Side-chain swaps in a nanobody modelled against DsrE

The target, the sulfur reduction protein DsrE from Acholeplasmataceae (possibly a single domain of it), has the sequence: MKVLFHIDEISKWSLLSANIKNILKENPSLSVSVVANAEAVDLFATQISLEKNVTYFVCNNALTSRKIDKTKLVSNIEITPSGVYKILLLQEEGYKYIKP

The starting nanobody has the sequence: QVQLVESGGGLVQAGGSLRLSCAASGFSISAFPMGWYRQAPGKEREFVAAIDPSGDSTYYADSVKGRFTISRDNAKNTVYLQMNSLKPEDTAVYYCAVLLLYRATNILKPAYWGQGTQVTVSS

Here is the predicted structure of the unmutated complex.
Amino acid sequence: MKVLFHIDEISKWSLLSANIKNILKENPSLSVSVVANAEAVDLFATQISLEKNVTYFVCNNALTSRKIDKTKLVSNIEITPSGVYKILLLQEEGYKYIKP
Amino acid sequence: QVQLVESGGGLVQAGGSLRLSCAASGFSISAFPMGWYRQAPGKEREFVAAIDPSGDSTYYADSVKGRFTISRDNAKNTVYLQMNSLKPEDTAVYYCAVLLLYRATNILKPAYWGQGTQVTVSS
């Protein structure tokens, strides 16, 4: 099973983290991805802790429009050209969409 | 919806004390640094105090150091500012803010603002 979490608000970070921990307790073999766009991309320029074995995609369009230096992001993330398009592609790959 | 609501402002004589509260709703403050800012009429909003997510580190503007104490209660989703030895120059609207600490600069920047509470210190 594959799940995709979408975050677009900074205030949702704690809820997102809790949801990921809870769903992995229910199914430890679950493939989990996160797509961040809009204001939430700012989080990845801060000292946040990423969940282990989770793939994080950060929208490049949002990073650019918010003037965030891509060389200063946390490690272990992937920059994707368009967050919305990445969400579409992941759903085509069989990911189930959850927005906390 | 995300809200920060300040309370505890009012009129106080110089030398007095006030305790401001900032209650957050719609999200948890536990992951974020939090801050207090103030704005006097005709002036720019200025930094007053900040506190890290755990409450272990606090930061103060020079003008309030030793007189003001920031604290937080994550279980109550609330941030406090204890203001002692108040002076007329402390008169301002006080704003609570959610902060982000950017890695590259180590600068705290406000992401979300409260509506503010008026503090007036009379001589």
């Amino acid at each position: 099973m594959k799940v995709l979490f979408h975050i677009d608000e900074i205030s949702k970070w704690s809820l997102l983290s809790a949801n990921i921990k809870n769903i992995l307790k229910e199914n430890p073999s679950l493939s989990v991805s996160v797509v961040a766009n809009a204001e939430a991309v700012d989080l990845f320029a801060t000292q946040i802790s990423l969940e282990k074995n989770v793939t994080y995609f950060v929208c490049n369009n949002a990073l650019t429009s918010r003037k965030i230096d891509k060389t200063k992001l946390v490690s272990n993330i992937e920059i994707t050209p368009s967050g919305v398009y990445k969400i579409l592609l992941l759903q085509e790959e069989g990911y189930k969409y959850i927005k906390p | 919806q995300v809200q920060l609501v300040e309370s505890g402002g009012g009129l106080v004589q110089a030398g007095g004390s006030l305790r401001l509260s900032c209650a957050a709703s719609g999200f948890s403050i536990s992951a974020f640094p939090m801050g207090w800012y103030r704005q006097a009429p005709g002036k720019e909003r200025e930094f007053v105090a900040a506190i890290d997510p755990s409450g272990d580190s606090t930061y103060y503007a020079d003008s309030v150091k030793g007189r003001f104490t920031i604290s937080r209660d994550n279980a109550k989703n609330t941030v406090y500012l204890q203001m002692n030895s108040l002076k007329p120059e402390d008169t301002a609207v006080y704003y609570c803010a959610v902060l982000l600490l950017y890695r590259a600069t180590n600068i705290l920047k406000p992401a979300y603002w409260g509506q503010g509470t008026q503090v007036t210190v009379s001589s």

The site comprises target residues Glu9 to Ser14, Glu39, Asp42 to Ile48, and Lys72 to Val74, part helix and part loop. The starting nanobody meets it with Phe27 and Phe32 of CDR1 and with Leu100, Tyr102, Arg103, Ala104 and Tyr112 of CDR3. Residues are numbered sequentially along each chain, not by an antibody scheme. All structures and effects on binding reported here come from computation, not experiment. Each design is made from, and compared with, the best one so far, called the incumbent.

The first design carries isoleucine in place of Leu100 and tyrosine in place of Arg103, and it is a far poorer predicted binder. In the starting complex, Leu100 rests against target Ile10 and Thr46, while Arg103 lies along target Ala45 to Gln47, Leu73 and Val74. The variant cannot be placed reliably on the target, so its contacts are unknown and neither swap can be singled out.

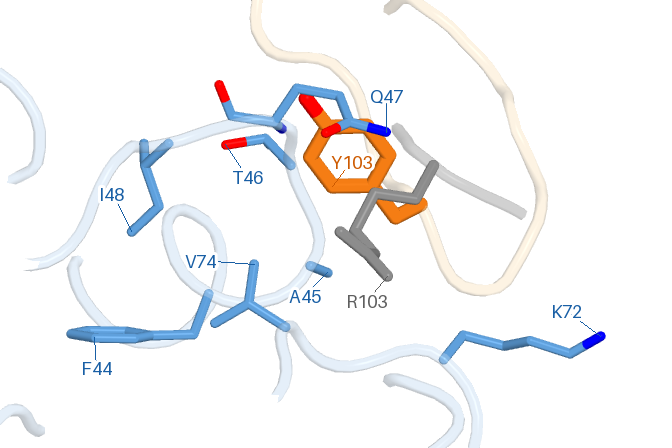
Tyrosine in place of Arg103, with the variant overlaid on the earlier pose near target Ala45, Thr46, Gln47 and Val74; the old side chain is gray, the new one orange and target residues blue. Throughout, dashed lines are the polar contacts of just the one model drawn; the text goes by what most predictions agree on, which may be fewer bonds.

Methionine in place of Arg103 is predicted to stabilize the complex. It keeps the main-chain hydrogen bond with target Ala45 and the contacts with Ala45, Thr46, Gln47, Leu73 and Val74, giving up only a hydrogen bond to the backbone of Lys72. This partly nonpolar patch probably suits a flexible chain with no charge to bring out of water. The design becomes the incumbent.

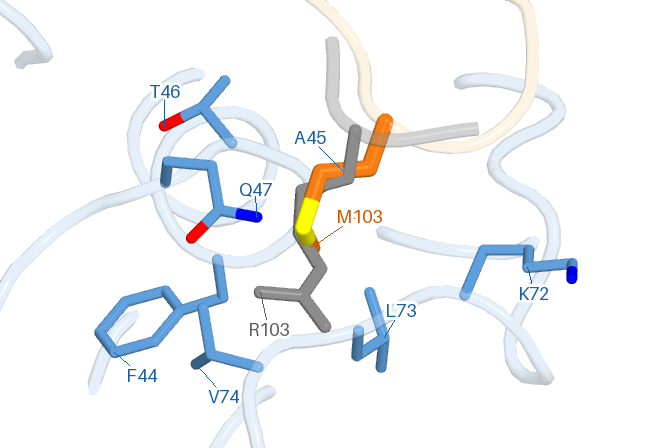
Methionine in place of Arg103, beside target Ala45, Thr46, Gln47, Leu73 and Val74.

Tyrosine in place of Leu101 is computed to be unfavorable. Both side chains only graze target Ala45, Thr46 and Gln47, so the larger ring gains no new surface. The contacts do not explain the decline, and Leu101 stays.

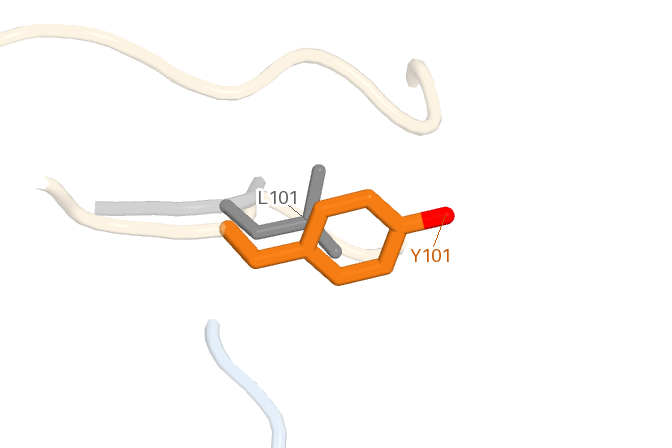
Tyrosine in place of Leu101, with no target residue near enough to be drawn.

With phenylalanine in place of Ala31 and arginine in place of Leu101, predicted affinity is higher. Ala31 merely brushes target Ser14, whereas Phe31 reaches Trp13 and Ile48, hydrophobic partners well suited to an aromatic ring. Arg101 remains as peripheral as the leucine was. The new CDR1 packing is a plausible source of the gain, but the swaps are made together and their shares are unknown. Both pass into the new incumbent.

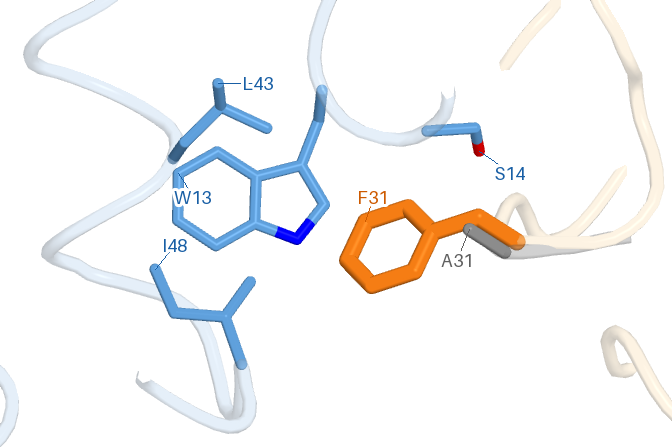
Phenylalanine in place of Ala31, with target Trp13, Ser14, Leu43 and Ile48.

Arginine in place of Asn106 is expected to reduce affinity. Neither residue has a lasting contact with the target, so the added charge finds no partner there. The interface offers no explanation for the loss, and the incumbent stands.

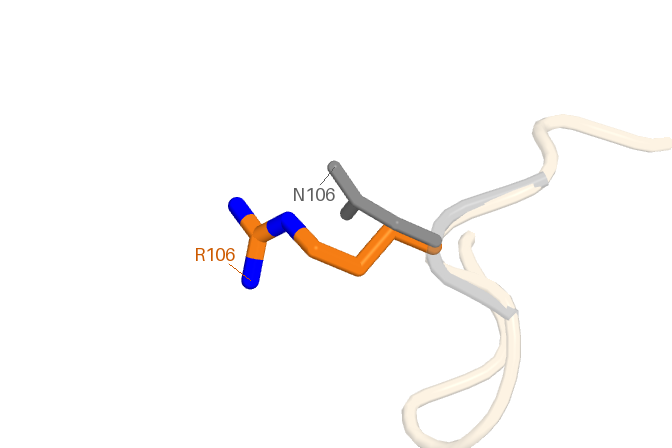
Arginine in place of Asn106, with no target residue within drawing range.

Methionine in place of Tyr102 is predicted to destabilize the complex severely. The tyrosine donates a hydrogen bond to target Asp42 and lies against Asp42 and Ala45. Methionine has neither the ring nor the hydroxyl, which may be why the variant has no dependable binding pose. Tyr102 is retained.

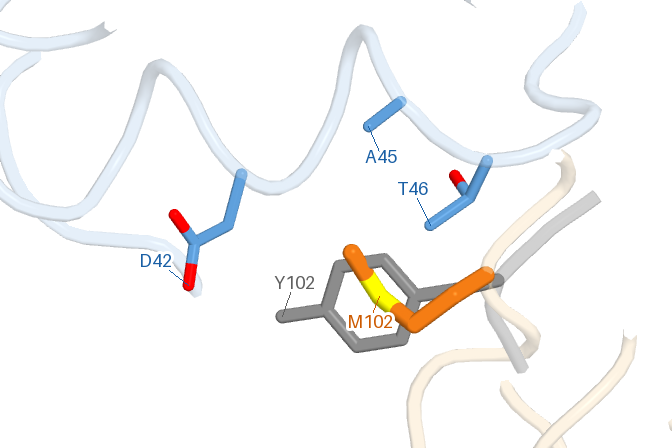
Methionine in place of Tyr102, near target Asp42, Ala45 and Thr46.

Restoring arginine in place of Met103 gives a poorer predicted binder. The main-chain bond with target Ala45 persists, and the arginine forms a hydrogen bond to the backbone of Leu73, but it no longer fits closely against that residue. The result repeats the earlier preference for methionine, now in the presence of Phe31 and Arg101.

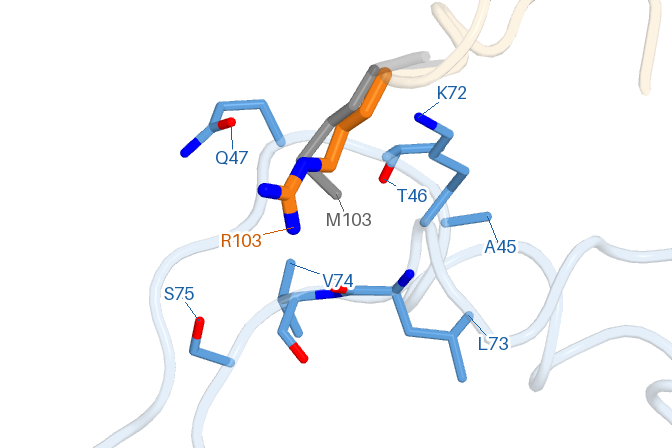
Arginine in place of Met103, with target Ala45 to Gln47 and Lys72 to Ser75.

Histidine in place of Tyr102 is computed to be strongly unfavorable. No trustworthy pose is obtained, so the fate of the tyrosine's contacts with target Asp42 and Ala45 cannot be followed. Histidine is aromatic and can donate a hydrogen bond, but it is shorter and perhaps cannot reach the carboxylate from the same backbone position. The swap is dropped.

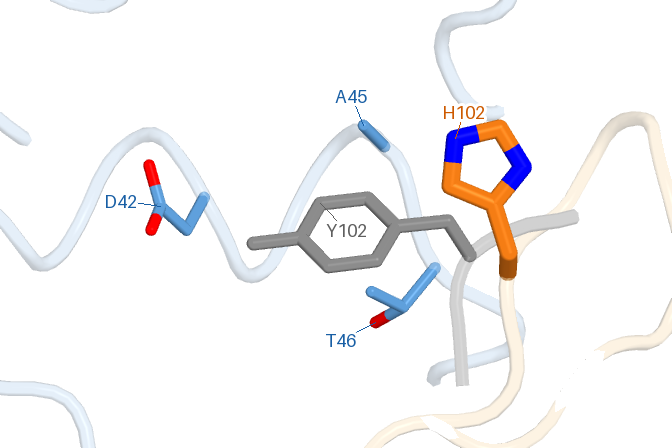
Histidine in place of Tyr102, near target Asp42, Ala45 and Thr46.

Valine in place of Ala111 is expected to enhance affinity. Alanine hardly reaches target Ile10, while valine sits firmly against it, and binder Leu100 gains a contact with target Asp42. The added methyl groups appear to fill a small gap beside the hydrophobic Ile10. This design takes over as the incumbent.

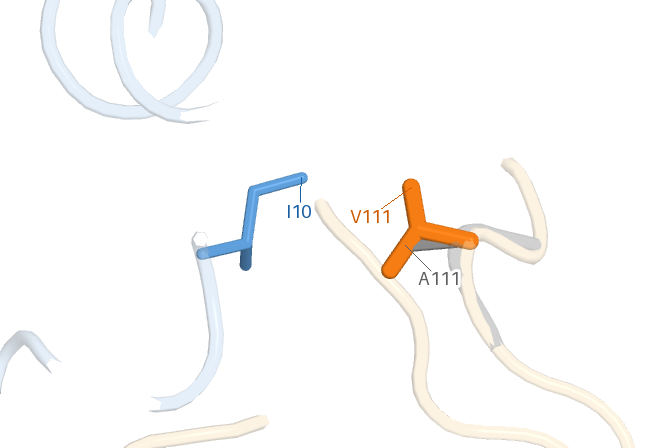
Valine in place of Ala111, beside target Ile10.

Predicted affinity is much lower with proline in place of Leu100. The leucine now spans target Ile10, Asp42 and Thr46, whereas the proline variant yields no reliable pose. Proline shortens the side chain, removes a backbone NH and restricts the loop, any of which could disturb CDR3. Leu100 stays.

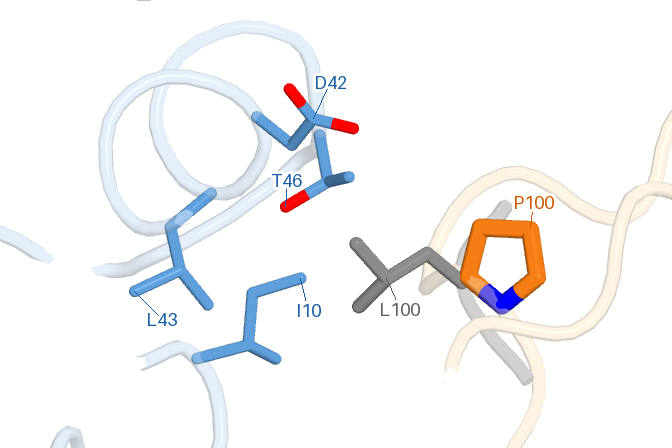
Proline in place of Leu100, with the variant overlaid on the earlier pose near target Ile10, Asp42, Leu43 and Thr46.

Isoleucine in place of Val111 makes a far poorer predicted binder. The side chain still meets target Ile10, but nearby contacts disappear: binder Phe32 leaves target Ser11, and binder Tyr112 loses its hydrogen bond to the Ile10 backbone and its packing against Glu39. The space seems to hold valine and no more, with an extra carbon displacing the neighbors. Val111 is kept.

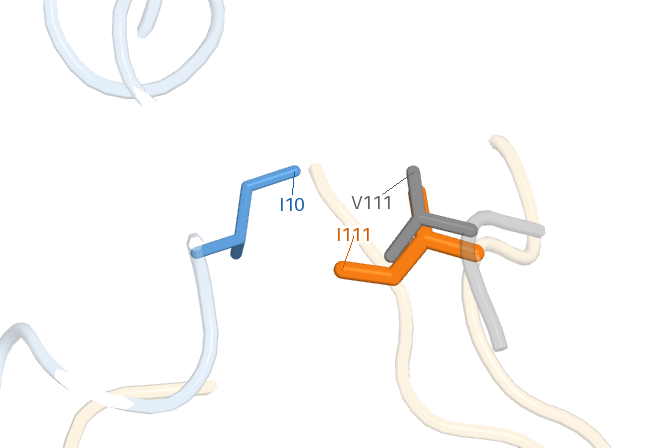
Isoleucine in place of Val111, beside target Ile10.

Histidine in place of Met103 is predicted to destabilize the complex. It preserves the main-chain bond and the contacts along target Ala45 to Gln47, and it adds a hydrogen bond to the Lys72 backbone, but it loses Leu73 and Val74. As with arginine, a polar bond apparently does not make up for the nonpolar fit of methionine, which remains in the incumbent.

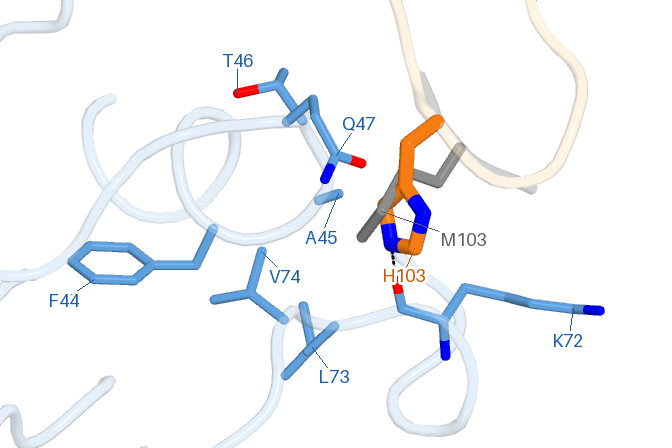
Histidine in place of Met103, with target Ala45 to Gln47 and Lys72 to Val74.

Arginine in place of Tyr102 is expected to reduce affinity sharply. It forms a salt bridge with target Asp42 and still touches Ala45, but the tyrosine's packing against Asp42 is gone. Binder Lys109 also pairs with Asp42, and comes close to the like charge of target Arg66. Together with the methionine and histidine results, this suggests that the position depends on tyrosine's shape as well as its hydrogen bond. The incumbent is unchanged.

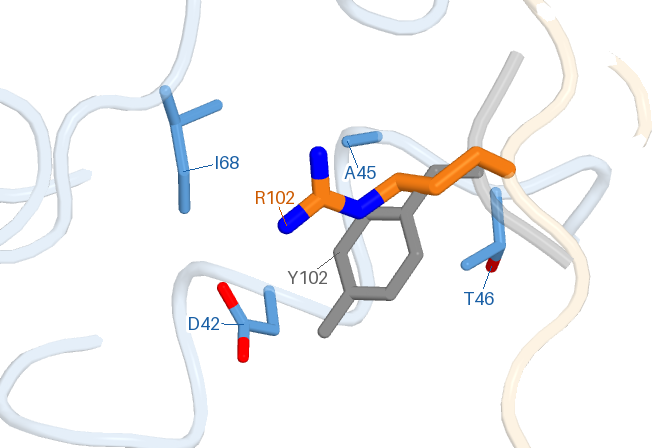
Arginine in place of Tyr102, with target Asp42, Ala45, Thr46 and Ile68.

Leucine in place of Phe32 is computed to be highly unfavorable. The phenylalanine covers target Ile10 and Ser11, while the leucine contacts Trp13 instead. Binder Ser28, Ser30 and Phe31 gain backbone hydrogen bonds to target Ser14, but Leu100 loses target Asp42 and Tyr112 loses its bonds to the backbone of target Ile10 and Ser11. The ring probably holds both loops in register around Ile10, and it is retained.

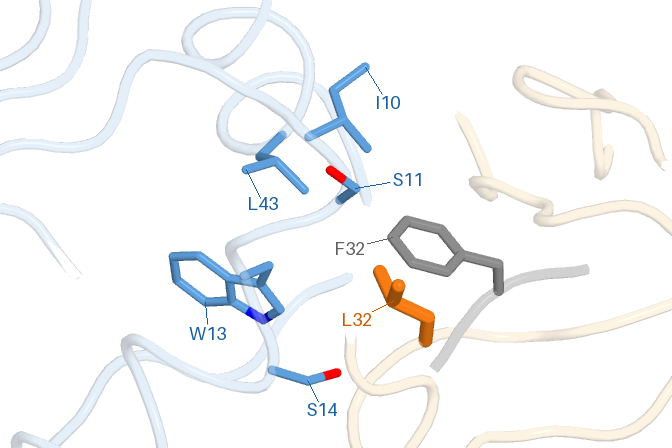
Leucine in place of Phe32, with target Ile10, Ser11, Trp13, Ser14 and Leu43.

Glycine in place of Phe31, combined with arginine in place of Met103, lowers predicted affinity. In the incumbent, Phe31 nestles among target Trp13, Leu43 and Ile48, and glycine keeps none of these contacts. Arg103 again loses target Leu73. Since the arginine is computed to be unfavorable by itself, the cost of removing the ring cannot be separated out. Neither swap is kept.

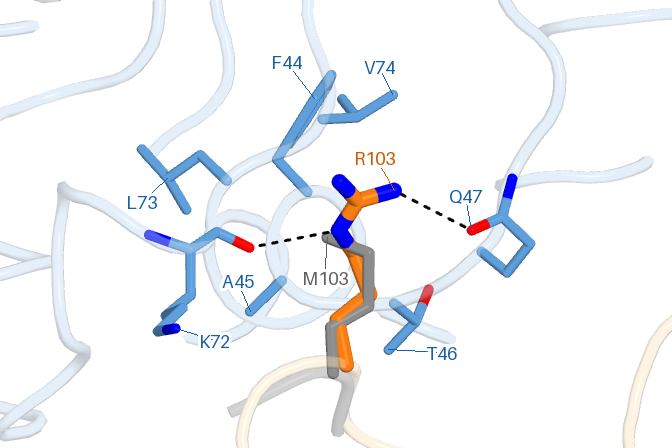
Arginine in place of Met103, with target Phe44 to Gln47 and Lys72 to Val74.

A design with alanine in place of Phe31 and arginine in place of Met103 is a poorer predicted binder. Ala31 only skims target Ser14, leaving the Trp13 patch uncovered. Arg103 hydrogen-bonds to target Gln47 and the Lys72 backbone but loses close contact with Gln47 and Leu73. The result is consistent with a useful role for Phe31, though the arginine again prevents a clean test. The incumbent stands.

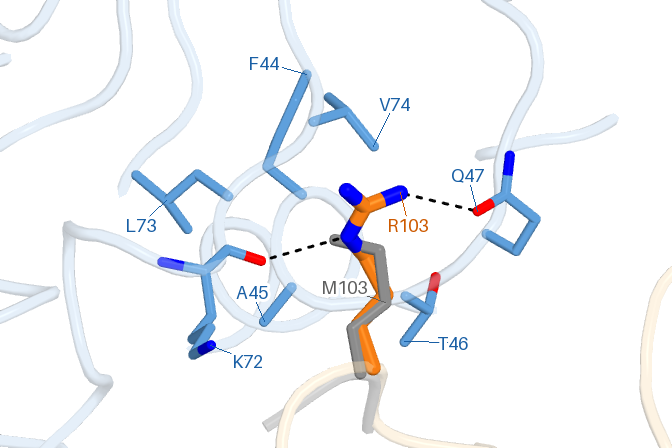
Arginine in place of Met103, near target Ala45, Gln47, Lys72 and Val74.

The best design overall carries Phe31, Arg101, Met103 and Val111. Its predicted affinity is far higher than that of the starting nanobody, and its interface is modelled with confidence.

Its sequence is: QVQLVESGGGLVQAGGSLRLSCAASGFSISFFPMGWYRQAPGKEREFVAAIDPSGDSTYYADSVKGRFTISRDNAKNTVYLQMNSLKPEDTAVYYCAVLLRYMATNILKPVYWGQGTQVTVSS

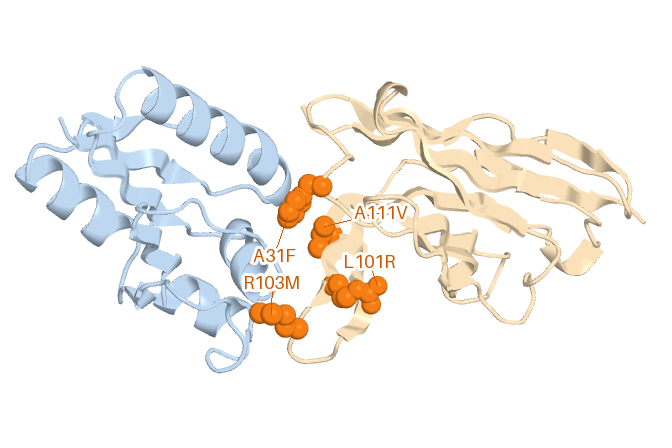
The whole final complex, with the target pale blue, the binder pale orange and the side chains that differ from the start as orange spheres.

Against this target, the predictions favor close, largely nonpolar packing supported by well-placed hydrogen bonds. Target Ile10 is best surrounded by binder Phe32, Leu100, a valine at 111 and Tyr112, which also bonds to the backbone of target Ile10 and Ser11 and to Glu39. Position 102 calls for tyrosine facing target Asp42. Position 103 favors a flexible, uncharged chain that reaches target Leu73 and Val74 while its backbone pairs with Ala45. An aromatic ring at 31 covers target Trp13, Leu43 and Ile48, although its benefit is not isolated from that of Arg101. The predictions argue against proline at 100, leucine at 32, bulk beyond valine at 111, and trading fitted packing at 102 or 103 for a salt bridge or an extra hydrogen bond. Tyrosine at 101 and arginine at 106, which add no contact, are also computed to be unfavorable.